# Editing a minibinder against human trefoil factor 2

Target, human trefoil factor 2: EKPSPCQCSRLSPHNRTNCGFPGITSDQCFDNGCCFDSSVTGVPWCFHPLPKQESDQCVMEVSDRRNCGYPGISPEECASRKCCFSNFIFEVPWCFFPKSVEDCHY

Starting minibinder: GALNRALLKTPAGYRQEMARMSAEYEAAPEDITLAELDALERERQEFLAIFRRRARESEELRRGVGREVLGFVSQQRIWLRDKRREARRRLQ

The two are predicted to dock like this:
């Protein structure tokens, strides 16, 4: 229910999409399945997480994806290349290189 | 390669043609030329144009393969953009 640290921390604050309302508590926000971070002013504090992936190494902003495949590559072939596959969003690479998770914190 | 337009009438035909094009991209050499990339871009544009024309009057195509075609075309555009950037870099 609560998003992983990578789903929250790897989203740039200026790209946040509001998930709450003025006065929402962190507990209410987490109950909505959303991220809470009050450390940045001028942006939503309760916001939608980056999409969940099979591995936190694959959780990243779409602009950070580095192409690892070719058009029509299957998820199985992408995995054999040790790369992430996600075809949920058009106009971004669907097969892409993973990222280290060492800096993912709430 | 050249599109097999006879296949581009049914959802299965579209999937078959996308698979053929995918194999072409998989086999593309690292030193692919701008001229070769231009040919692939023309193929992409023709593929999309044919789909848009036929899908306008066919719910079967829209519902049956529409998302797959639009997704595939989006991946073609990204790959071709990146390959063109690489090819230009090799000329400098």

All structures and outcomes described here were computed, not measured.

## 1. Positions 26 and 82

The first variant changed binder glutamate 26 to lysine and aspartate 82 to glutamate. Glu26, in helix 1, lay against target Tyr70 and near the like charge of target Glu77; Asp82, in helix 4, grazed target Asn67. Introducing the pair improved predicted binding, and this variant became the parent for further edits.

Lys26 kept the tyrosine contact and formed a salt bridge with Glu77, while Glu82 hydrogen-bonded to Asn67. Relief of repulsion and a longer reach may both have helped.

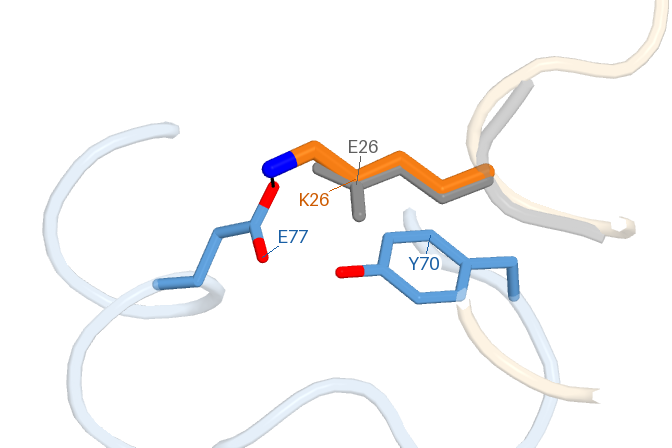
Glutamate 26 to lysine beside target Tyr70 and Glu77, with the old side chain gray, the new one orange and target residues blue. These views use one predicted model apiece and draw its polar contacts as dashes; the text follows the consensus of the predictions, so the two can differ.

## 2. Positions 25, 30 and 76

The edits were tyrosine 25 to arginine, glutamate 30 to proline and glutamine 76 to tyrosine. Tyr25 rested on target Tyr70 and Pro71, Gln76 also met Pro71, and Glu30, in a loop, had no lasting target contact. Predicted affinity rose, and all three edits were kept.

Arg25 and Tyr76 both lay against Pro71. Aromatic faces pair well with proline rings, which may have favored Tyr76, although no edit was isolated.

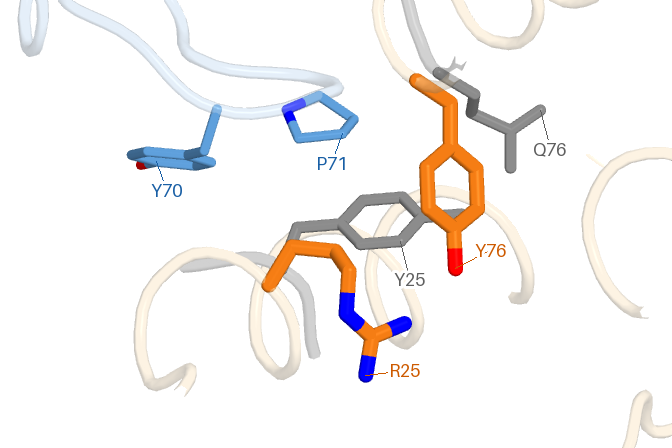
Tyrosine 25 to arginine and glutamine 76 to tyrosine, with target Tyr70 and Pro71.

## 3. Positions 25 and 57

This variant changed arginine 25 to tyrosine, beside target Pro71, and glutamate 57 to serine, off the interface in helix 2. It was predicted to be a far weaker binder than the parent and was dropped.

Tyr25 still reached Pro71, but binder Lys26 lost its salt bridge and binder Ser74 lost contact with target Phe90. Either edit may have shifted how the helices sat.

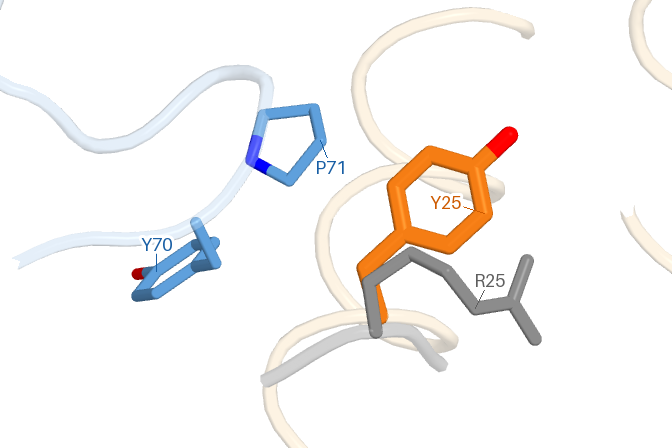
Arginine 25 to tyrosine, with target Tyr70 and Pro71.

## 4. Positions 75 and 77

Helix 4 received two edits, glutamine 75 to methionine and arginine 77 to methionine. Gln75 hydrogen-bonded to the target backbone at Phe90, Val92 and Trp94, and Arg77 paired with target Glu91. Against the target, this form was predicted to perform far worse than the parent, which was retained.

The binder could not be placed reliably. Methionine lacks glutamine's amide, so lost backbone bonds were a plausible cause, though the charge pair was removed too.

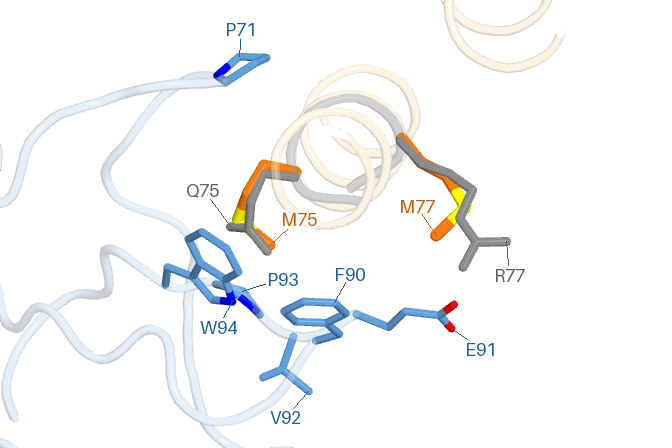
Glutamine 75 to methionine and arginine 77 to methionine, with target Pro71 and Phe90 through Trp94.

## 5. Positions 70 and 72

Next came leucine 70 to isoleucine and phenylalanine 72 to leucine. Leu70 touched target Phe90, while Phe72 covered target Pro71 and Gly72. In sum, the pair was a setback for predicted binding and was discarded.

Ile70 still met Phe90, but Leu72 reached only Pro71. A flat ring may cover this loop better, and isoleucine's branching near the backbone may suit the helix less.

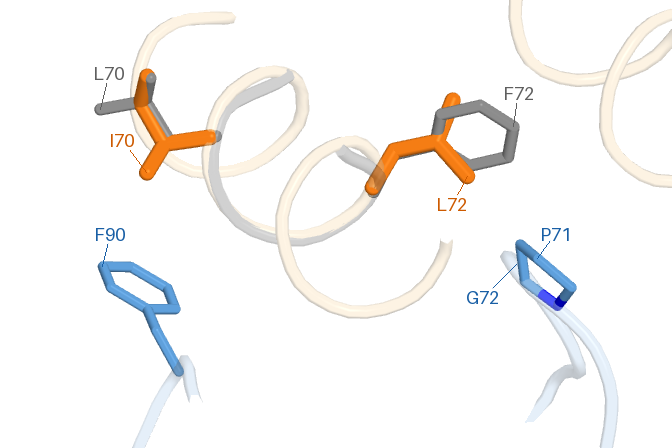
Leucine 70 to isoleucine and phenylalanine 72 to leucine, with target Pro71, Gly72 and Phe90.

## 6. Positions 27, 33 and 83

Alanine 27 to glycine, threonine 33 to serine and lysine 83 to arginine altered binder residues without persistent target contacts. Introducing them brought essentially no shift in predicted binding, so the parent stayed.

The new residues also remained off the interface. Binder Lys26 lost its salt bridge and binder Ser74 moved from target Phe90 to Glu91, suggesting that the similar losses in variant 3 did not alone explain that decline.

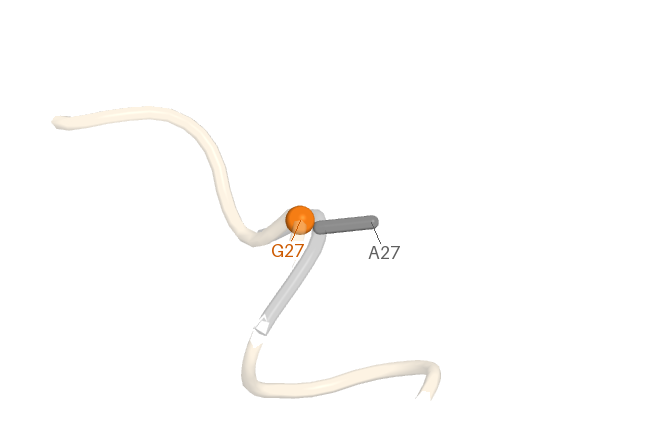
Alanine 27 to glycine, with no target residue near enough to draw.

## 7. Positions 22 and 73

The edits were serine 22 to alanine and valine 73 to glutamate. Ser22, in helix 1, hydrogen-bonded to the backbone of target Pro71; Val73 had no regular partner on the target. Computed affinity fell, and neither edit was kept.

Ala22 touched target Gly72 but had no hydroxyl to offer. The missing bond was a likely cost, although Glu73 could have acted indirectly.

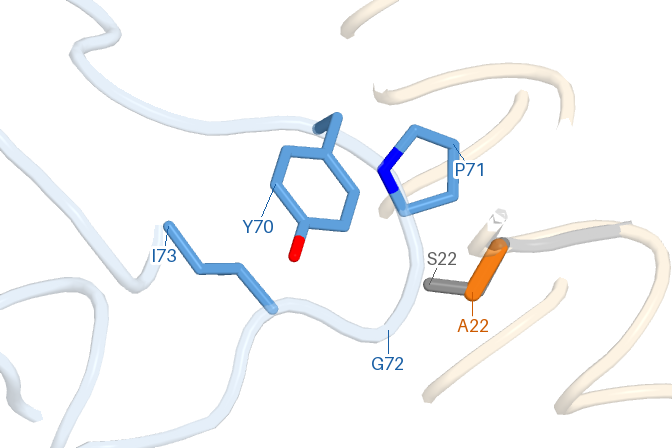
Serine 22 to alanine, with target Tyr70, Pro71, Gly72 and Ile73.

## 8. Positions 22 and 25

Serine 22 to alanine was now combined with arginine 25 to leucine, altering two partners of target Pro71. This variant was modelled as a much weaker binder than the parent and was set aside.

Ala22 again met target Gly72 and Leu25 touched Pro71, while binder Ser74 and Gln75 lost their bonds to the backbone of target Phe90. The steeper fall than in variant 7 suggested that Arg25 supplied more than nonpolar contact.

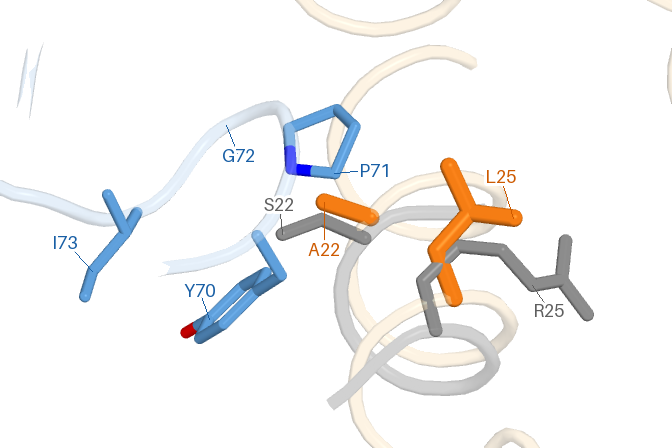
Serine 22 to alanine and arginine 25 to leucine, with target Tyr70 through Ile73.

## 9. Positions 25 and 76

Arginine 25 to tyrosine and tyrosine 76 to glutamine restored the starting residues at two sites touching target Pro71. This form performed worse against the target in the prediction, and the parent stood.

Both restored residues still touched Pro71, but binder Leu70 and Ser74 parted from target Phe90. The result suggested that at least one of these sites had contributed to the gain in variant 2.

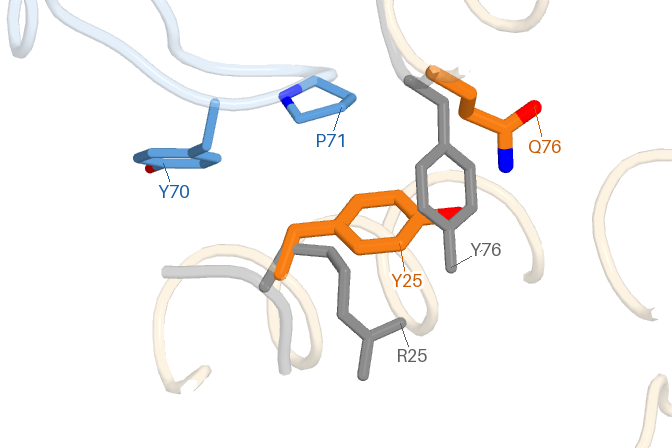
Arginine 25 to tyrosine and tyrosine 76 to glutamine, with target Tyr70 and Pro71.

## 10. Positions 71, 78 and 79

This variant combined glycine 71 to leucine, isoleucine 78 to asparagine and tryptophan 79 to phenylalanine. Binder Gly71 brushed target Phe90 and Trp94, Ile78 lay along target Glu91, Val92 and Pro93, and Trp79 covered target Tyr70 and Pro71. The overall result was a large predicted setback, and the edits were dropped.

No dependable binding arrangement emerged. Crowding at position 71, polarity at 78 or a smaller ring at 79 could each have been responsible.

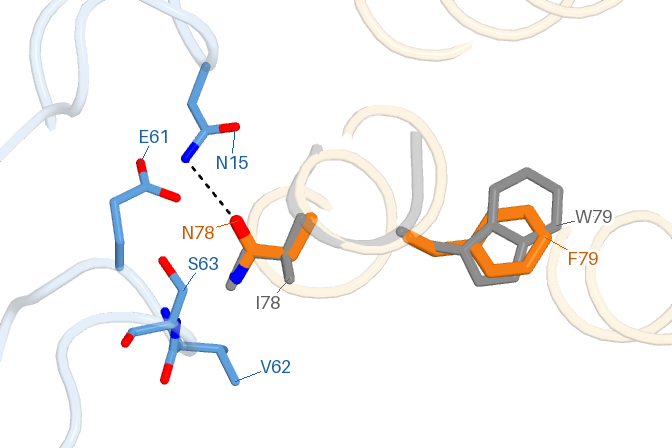
Isoleucine 78 to asparagine and tryptophan 79 to phenylalanine, with the parent overlaid on the variant near target Asn15, Glu61, Val62 and Ser63.

## 11. Positions 71 and 76

The binder edits were glycine 71 to arginine, near target Phe90 and Trp94, and tyrosine 76 to tryptophan, against target Pro71. Introducing them produced a steep decline in predicted binding, leaving the parent in place.

The complex was too uncertain to assign contacts. Glycine may let helix 4 approach where a long side chain cannot fit, though the bulkier Trp76 could also have interfered.

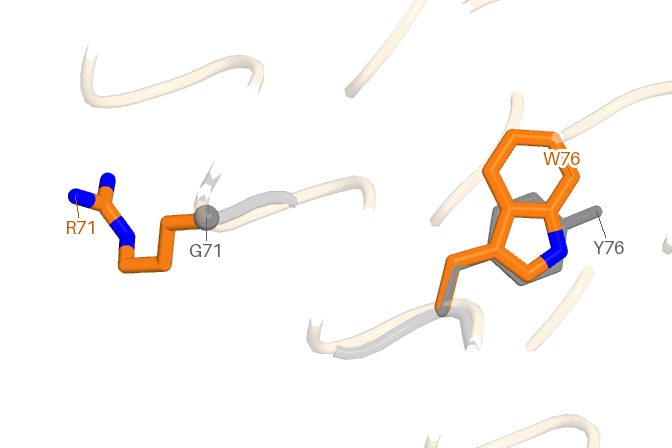
Glycine 71 to arginine and tyrosine 76 to tryptophan, with the parent overlaid on the variant and no target residue within drawing range.

## 12. Positions 67 and 74

This variant changed arginine 67 to valine and serine 74 to tyrosine. Both old residues touched target Phe90 and hydrogen-bonded to the target backbone, Arg67 at Asn87 and Ser74 at Phe90. Predicted affinity edged up, and the variant became the parent.

Val67 kept contact with Phe90, and Tyr74 spread across target Phe90 and Glu91. Both hydrogen bonds disappeared, as did the salt bridge from binder Arg77, so improved packing may have narrowly outweighed the polar losses.

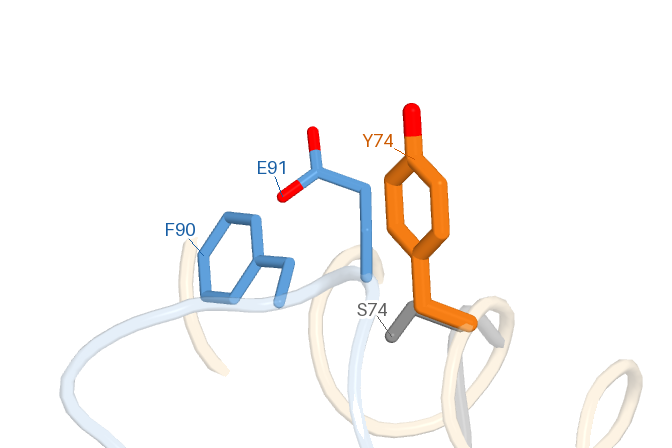
Serine 74 to tyrosine, with target Phe90 and Glu91.

## 13. Positions 19 and 76

Alanine 19 to aspartate altered a helix 1 site off the interface, while tyrosine 76 to glutamine replaced a ring resting on target Pro71. The variant was predicted to be a slightly weaker binder than the parent and was not kept.

Gln76 still touched Pro71, and Asp19 found no stable target partner. This was consistent with a modest preference for tyrosine at position 76.

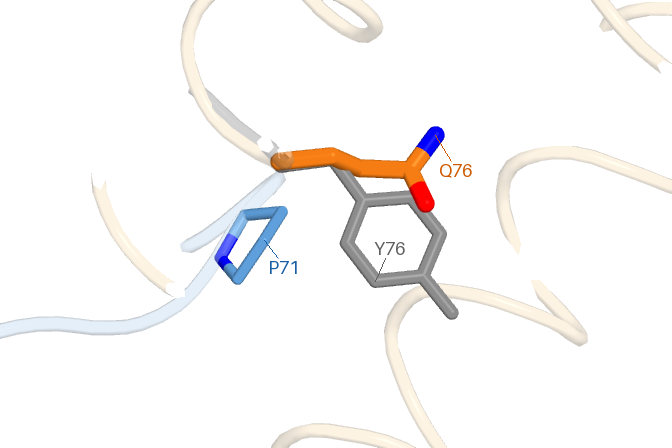
Tyrosine 76 to glutamine, with target Pro71.

## 14. Positions 67 and 71

The edits were valine 67 to arginine and glycine 71 to arginine. Val67 leaned on target Phe90, and Gly71 skimmed target Phe90 and Trp94. Against the target, this form was predicted to fare far worse than the parent and was discarded.

Its placement could not be resolved with confidence. Because earlier parents had accommodated Arg67, the loss of Gly71 was the likelier cause.

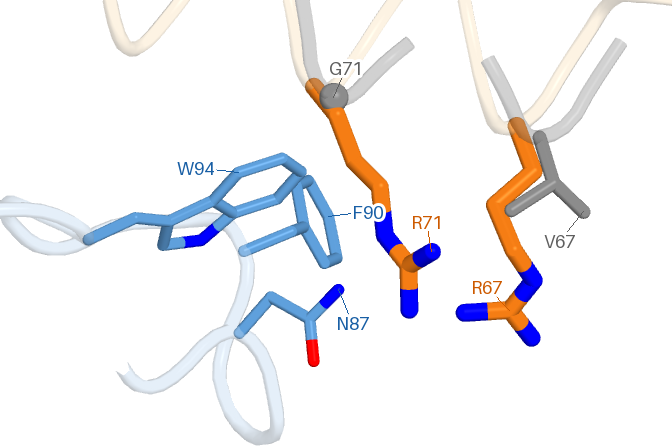
Valine 67 to arginine and glycine 71 to arginine, with target Asn87, Phe90 and Trp94.

## What the predictions favored

Variant 12 was the best overall. Its predicted binding was far better than the starting design's, with an interface modelled at moderate confidence.

Final minibinder: GALNRALLKTPAGYRQEMARMSAERKAAPPDITLAELDALERERQEFLAIFRRRARESEELRRGVGVEVLGFVYQYRIWLREKRREARRRLQ

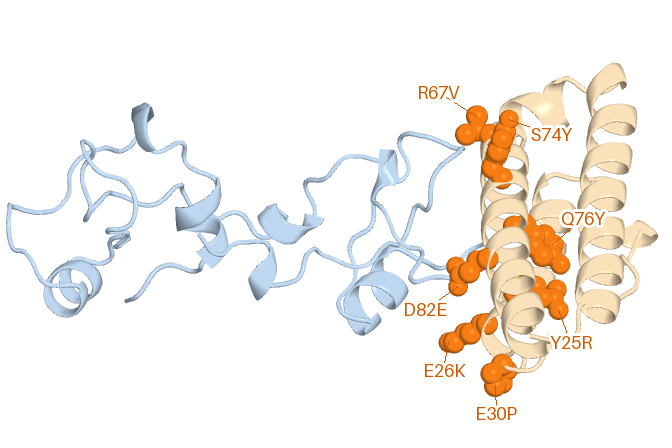
The final complex, with the target pale blue, the binder pale orange and side chains that differ from the start as orange spheres.

The predictions favored a binder that engaged two target loops. Around target Tyr70, Pro71 and Gly72, this meant aromatic rings at binder positions 72, 76 and 79, a hydrogen-bonding serine at 22, and arginine at 25, whose advantage the contacts did not explain. Binder Lys26 and Glu82, favored as a pair, complemented nearby target Glu77 and Asn67.

Along target Phe90 to Trp94, the favored binder offered a glutamine amide at 75 for the backbone, nonpolar side chains at 67, 70 and 78, tyrosine at 74 and glycine at 71. Individual salt bridges appeared dispensable.

Because edits came in groups, these preferences remained inferences. The predictions argued against removing the hydrogen-bonding groups of binder Ser22 or Gln75, replacing Arg25 with tyrosine or leucine, and trimming the nonpolar surface at 72, 78 and 79. Most strongly, they disfavored bulk at binder position 71, where every variant lacking glycine fared far worse.